Side-chain changes in a minibinder modelled against the endonuclease Vsr

The target is Vsr from Chryseobacterium, an endonuclease that nicks DNA at mismatches to begin their repair. The site combines helices near its N terminus with a proline-containing loop and a pair of adjacent tryptophans, giving a hydrophobic surface interspersed with arginines. All structures and binding effects described here are computed predictions, and none was measured experimentally.

Target sequence: MTNPNKHNSRSYIMSMIKGRNTRPELLVRKFLHAKGLRYRLHPKKLAGKPNIYLSKYGVVVEVRGCFWHGHENCSLFILPKTNRAWWAKKIKQTKERDYKNEIILLSQKIKTIVVWECSLGNNCREQTLEELYIEIINSLNTSL

Starting binder sequence, 63 residues: SIPELERRFSYLAKIFLKLIKAGLASSKEYLKVFMKLLEVAATLEIEYEKAEAKKTGKSHHNQ

Computed backbone of the complex, before any changes:
């Protein structure tokens, strides 16, 4: 998907569909910052260029869009009516890439914590973020 | 046609971005526009891939 001749607005919209720099990711980043956790954004040297990397804890946090990453049994994961096979293939490729990257990171002693966009809705957001924080902190205590 | 699909994409994209900026990402309106945008986006990507293959003279796409 690296066609430099495409319109800026189309390329930008495609990146939004893929979940880059979305409001869920920003919400997680602001929470972690408010908790005093240090992290790096989109480290280029790690498999899959995860959204957030907390090196002190050996943890990456992946904030995943439910459509693009194929969140099973989720109301935000509904294939469009047209080109369904094309979309199913794209999402399958994404899920395979997600798994491969998680395995590579694990081999480097880096745990992946997935936060689905649906878990950051207004009704469940606070609980999701608190659980994320606890899981990050516990990774330092258990990994040592 | 590709020009008509591009105009439809641009129209839907403007609505989509407006909903995102308004913080309505997961509203019924957002999901409806999102689905329409996905349908046009996939059709456009397929048509661009066909056009690129013709320029390179290849008989098969590596998609």

The starting binder engages mainly through its second helix. There, L31, F34, M35 and L38 cover target I17, F67, L76, I78, P80 and W87, while E39, T43 and E45 make polar contacts. From the binder's first helix, F9 rests on target I13 and the backbone of I20 hydrogen-bonds to target R23. Changes always refer to the binder, and each mutant is made from, and compared with, the best design so far.

L38H+A42E is predicted to bind far more weakly than the starting design. Binder L38 normally sits among target I17, F67, P80 and W87, and A42 lies against target N83, W86 and W87. The mutant cannot be placed reliably, probably because polar or charged groups would have to shed water to enter these largely nonpolar surroundings.

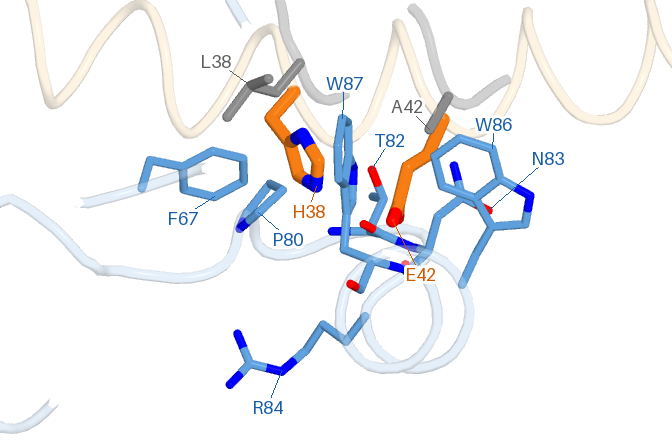
L38H+A42E laid onto the earlier pose near target F67, P80, W86 and W87, with old side chains gray, new ones orange and target residues blue. Dashes in these pictures mark polar contacts in a single prediction; the text counts only contacts that most of the models share.

E45K+E52N gives a large predicted loss, with no dependable binding position. Binder E45 forms a salt bridge with target R10 and leans on W86, so lysine plausibly turns attraction into repulsion. Binder E52 only grazes target N3 and seems less likely to matter.

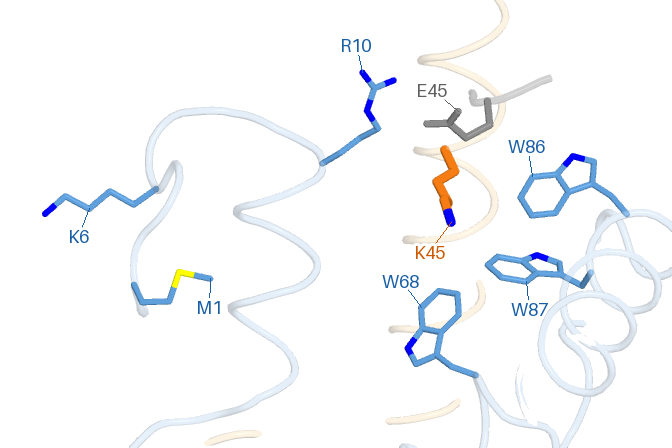
E45K with target K6, R10, W86 and W87.

For A41M+A42I, predicted affinity is much lower. Binder A41 has no steady contact, but A42 fits closely against target N83, W86 and W87. Placement becomes uncertain although both new residues are hydrophobic, which suggests a shortage of room.

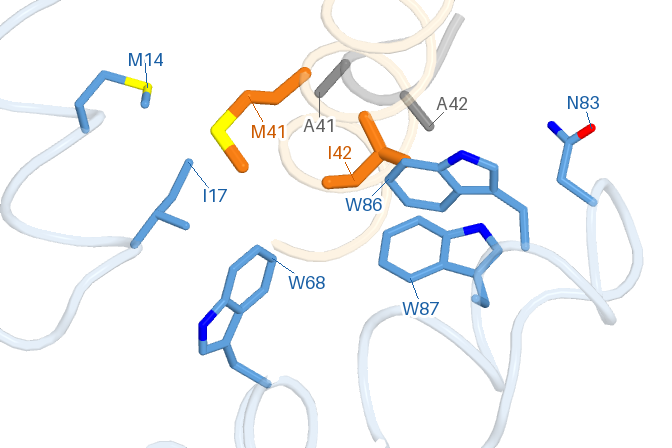
A41M+A42I among target M14, I17, N83, W86 and W87.

A13K+L38E is expected to hurt greatly. Binder A13 makes no consistent contact, whereas the change at 38 replaces a leucine beside target F67 and W87 with a carboxylate. No reliable complex emerges, and the cost of burying that charge is a likely reason.

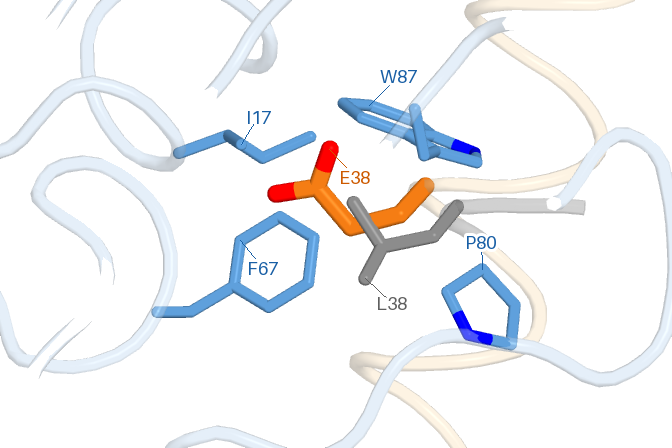
L38E laid onto the earlier pose, with target I17, F67, P80 and W87.

A13K+L38W+Q63Y brings a predicted loss, again without a trustworthy placement. Binder A13 and the terminal Q63 have little contact to lose. Tryptophan keeps position 38 hydrophobic, but its broad, rigid ring may not fit the space that leucine fills beside target P80 and W87.

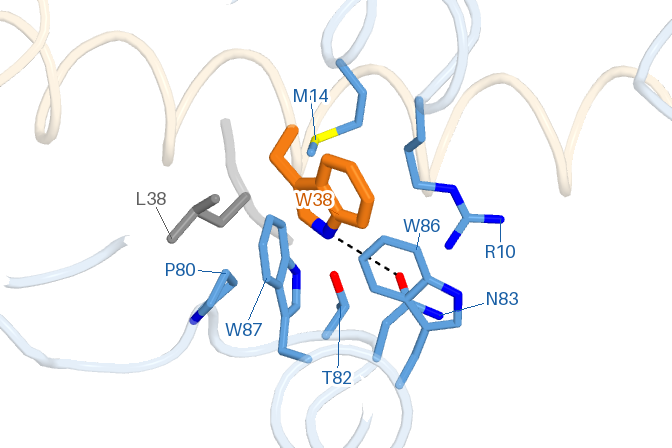
L38W near target M14, P80, W86 and W87.

A25E+A42G is predicted to bind more tightly and becomes the best design so far. In the binder's loop, A25 has no steady partner, but E25 forms a salt bridge with target R23. Binder G42 only brushes target N83, W86 and W87, where alanine sat firmly. The new charge pair is the more evident explanation, although removing the methyl group could also relieve crowding.

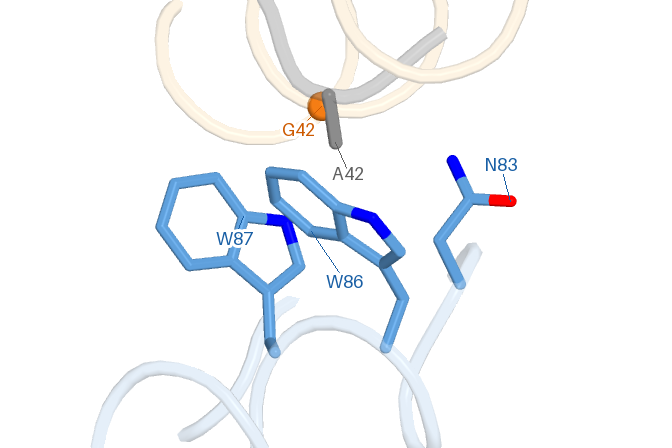
A42G facing target N83, W86 and W87.

With I20V+L44F+E45F, predicted affinity is higher, and all three changes are carried forward. Binder F44 lies against target R10 and I13, whereas leucine hardly reached R10. Binder F45 gives up the salt bridge but contacts target R10, I13, M14, W86 and W87. Aromatic rings can lie along an arginine as well as against nonpolar groups, which may more than repay the lost charge pair. Binder V20 loses isoleucine's contact with target M16 and only skims R23. The binder also shifts, bringing its F9 onto target Y12 and M16, so no single change can take the credit.

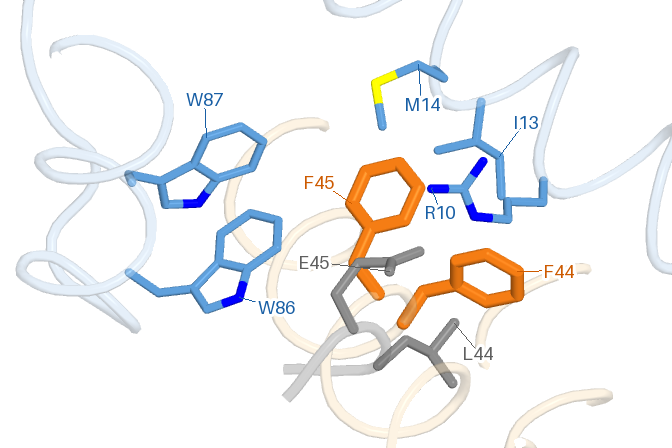
L44F+E45F with target R10, I13, M14, W86 and W87.

S26W+L31H yields a predicted gain, and both changes join the best design so far. Binder S26 has no stable contact, but W26 spreads over target R23, P24, L27, L120 and G121 and hydrogen-bonds to the backbone of E117. Tryptophan offers both a wide nonpolar face and a hydrogen-bond donor, which seems to suit this patch. Binder H31 may also contribute, meeting target L76 more firmly than leucine does in the preceding design.

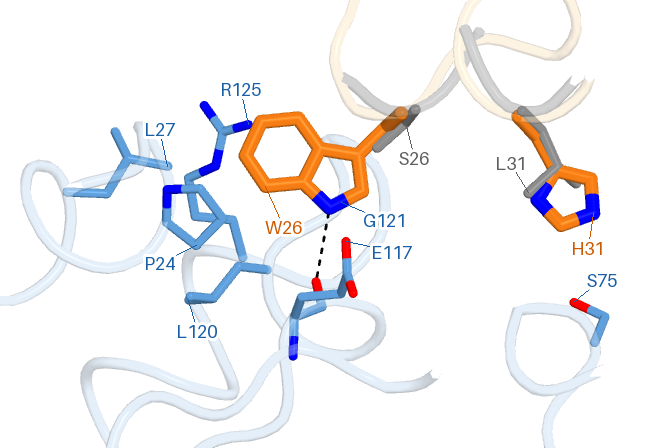
S26W+L31H, with the old binder laid onto the new pose, near target P24, L27, S75, E117 and L120.

E6D+E25L+N62S is predicted to bind much more weakly. Binder L25 cannot keep the salt bridge to target R23 and lies against E117 instead. The shorter binder D6 retains only a backbone hydrogen bond to target S9, and position 62 stays out of contact. As the binder moves, its F9 leaves target Y12 and M16. Losing the charge pair is a plausible part of the cause.

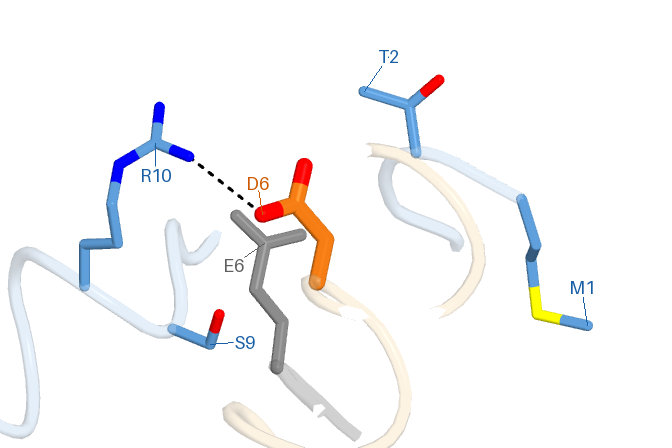
E6D, with the old binder laid onto the new pose, beside target S9 and R10.

L38Q+E39R produces a large predicted loss. Of the hydrophobic target residues around binder position 38, glutamine keeps only F67. Binder E39 hydrogen-bonds to the backbone of target K81 and T82 and to the T82 side chain, while arginine only grazes this loop. A carboxylate can accept hydrogen bonds from backbone amides, a role that arginine cannot fill.

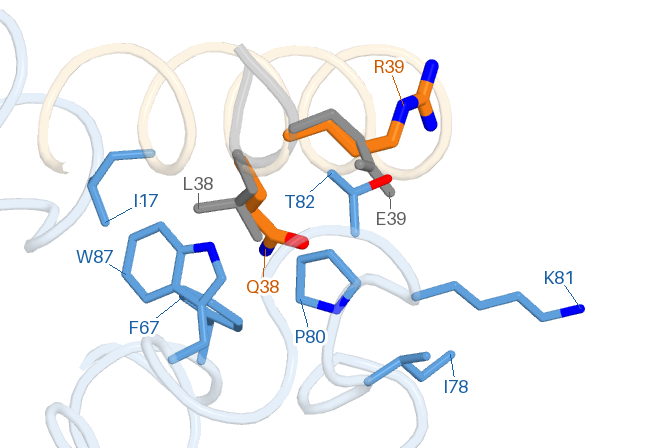
L38Q+E39R with target I17, F67, P80, K81, T82 and W87.

A41L+F44L is expected to hurt. Binder A41, which now rests on target I17, gives way to a leucine that merely brushes W68 and W87. Binder L44 loses the ring's contacts with target S9, R10 and I13. The binder repositions, perhaps reflecting too much bulk at 41 and too little at 44.

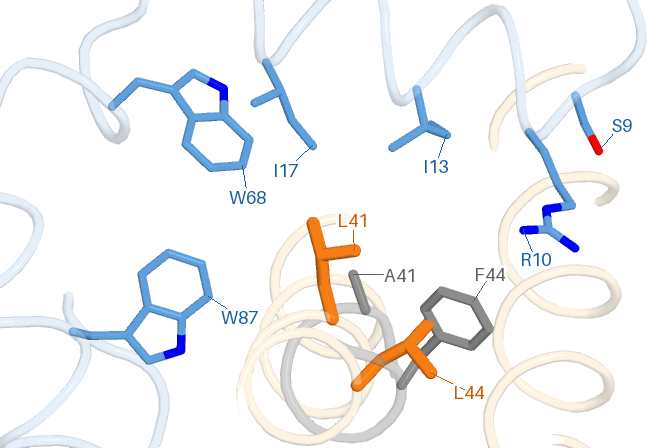
A41L+F44L near target S9, R10, I13, I17, W68 and W87.

Predicted affinity is far lower for L38D+E39D, and the complex is poorly defined. Aspartate at binder position 38 would put a charge into the target's hydrophobic cluster. At 39 it preserves the charge but is one methylene shorter, possibly too short to reach target K81 and T82.

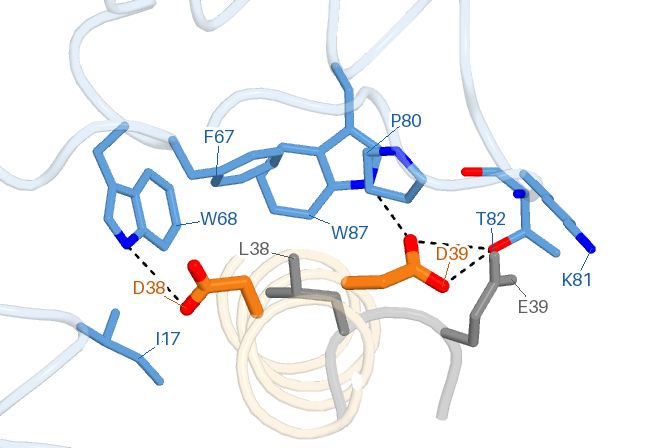
L38D+E39D with target F67, P80, K81, T82 and W87.

W26G+F44L is predicted to bind more weakly. Glycine at binder position 26 vacates the patch around target P24 and L120 and loses the hydrogen bond to E117, while binder L44 scarcely reaches target I13. Either missing ring could account for the result.

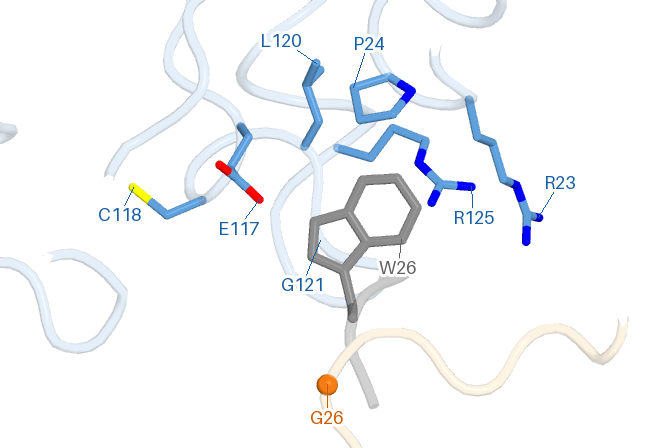
W26G beside target R23, P24, E117, L120 and G121.

E39L+N62L is expected to hurt severely, and the mutant has no reliable placement. Binder N62 makes no steady contact, so the likelier cause is at 39, where a leucine side chain cannot hydrogen-bond to target K81 or T82.

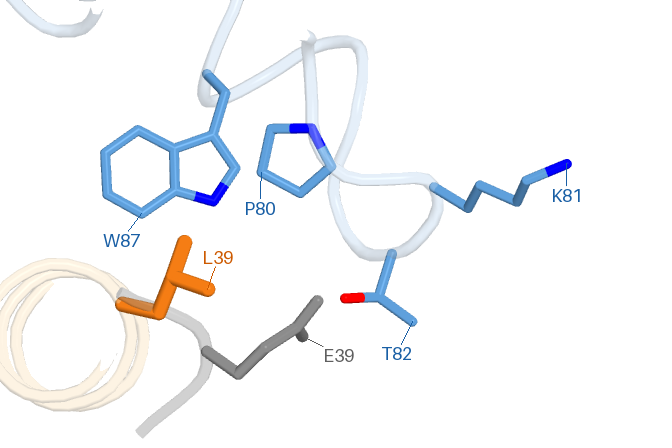
E39L facing target P80, K81, T82 and W87.

G23F+T43H leads to a large predicted loss and an uncertain binding position. Histidine may be unable to reproduce the hydrogen bond from binder T43 to target N83. Binder G23 hardly meets target R23, but glycine may allow a loop conformation that phenylalanine disfavors. The contacts do not distinguish these explanations.

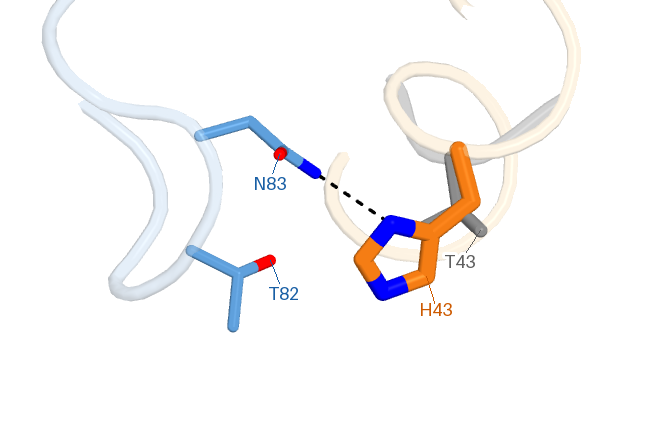
T43H with target T82 and N83.

For W26Y+F34I+A41F, predicted affinity is much lower. Binder Y26 contacts target L76 and E117 in place of the patch that tryptophan covers, and binder I34 loses phenylalanine's hold on target I17 and F67. Binder F41 trades contact with target I17 for a glancing one with W87. The binder shifts, consistent with several anchors being disturbed at once.

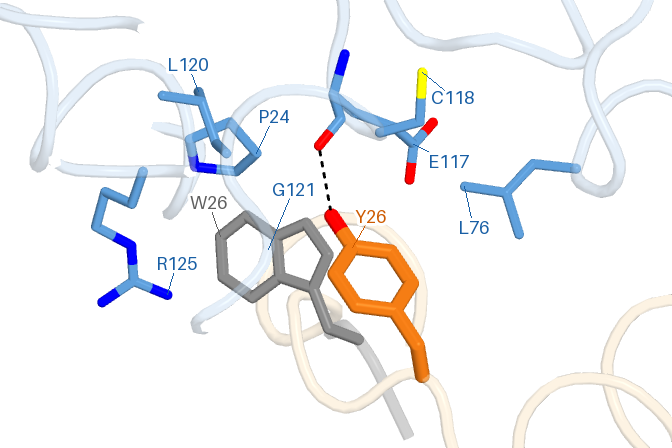
W26Y near target P24, L76, E117 and L120.

M35R+Y48W leaves predicted affinity essentially unchanged and is not carried forward. Binder R35 loses methionine's contacts with target I78 and P80, while binder W48 lies against target R10 as tyrosine does, and binder E49 gains contact with target W86. Both positions may be tolerant, or opposing effects may cancel.

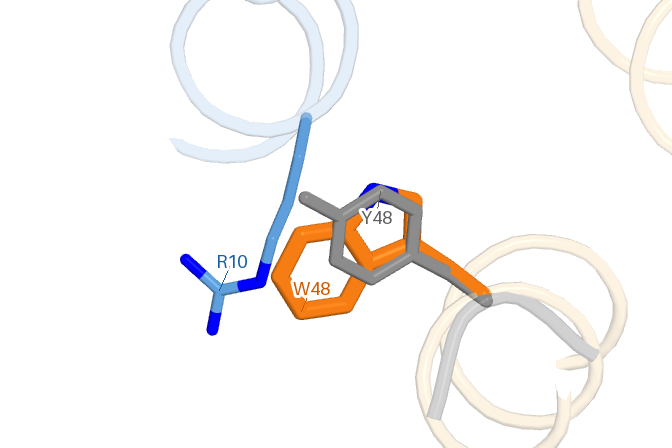
Y48W beside target R10.

H31Q+G42W+I46L is predicted to bind far more weakly. Before the changes, binder H31 contacts target L76 and binder I46 contacts target N83 and W86; afterwards, no arrangement is dependable. Tryptophan at 42 is the chief suspect, since even glycine there comes within touching distance of target N83 and W87.

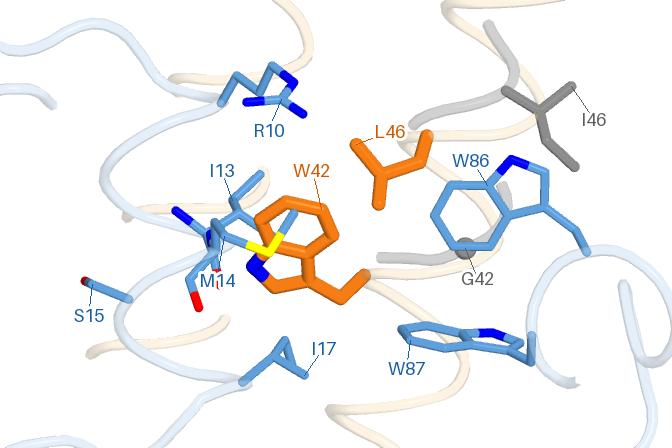
G42W+I46L laid onto the earlier pose, with target R10, M14, W86 and W87.

A13Y+F44V results in a predicted loss. Binder Y13 meets target M16 more fully than alanine does, and binder E52 gains a salt bridge with target R10. These additions apparently fail to offset the change at 44, where valine keeps only a faint contact with target I13 and none with S9 or R10.

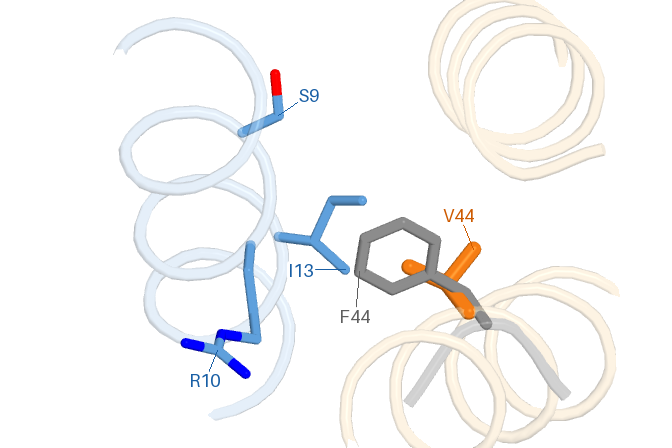
F44V with target S9, R10 and I13.

The best design overall carries I20V+A25E+S26W+L31H+A42G+L44F+E45F. It is predicted to bind far more tightly than the starting design, and its interface is modelled with confidence.

Final binder sequence: SIPELERRFSYLAKIFLKLVKAGLEWSKEYHKVFMKLLEVAGTFFIEYEKAEAKKTGKSHHNQ

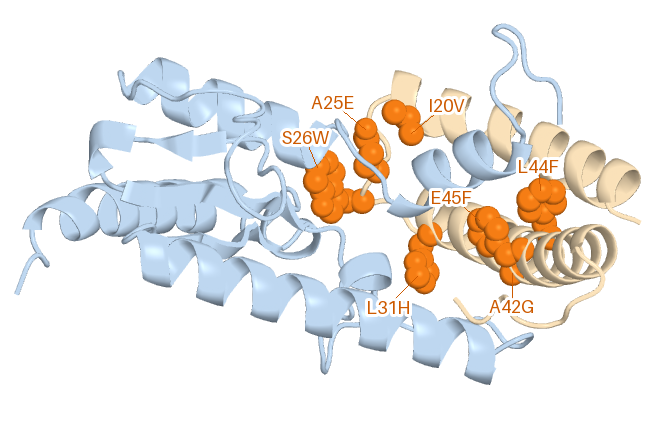
The final complex, with the target pale blue, the binder pale orange and side chains that differ from the start as orange spheres.

Against this target, the predictions favor a closely fitted hydrophobic center, with binder F34 and L38 on the surface around target I17 and F67. They favor aromatic side chains on either side of it: binder F44 and F45 against target R10 and I13, supported by binder F9 on the same target helix, and binder W26 on the patch around target P24 and L120. The preferred polar anchors are binder E25 for target R23, binder E39 for target K81 and T82, and probably binder T43 for target N83. Binder positions 41 and 42 fare best when small, while 35 and 48 appear more permissive.

Because every mutant combines changes, these preferences are inferences for any one position. The predictions disfavor polar, charged or oversized residues at 38, bulk at 41 or 42, smaller side chains at 26 or 44, lysine at 45, and loss of the glutamate at 25 or 39.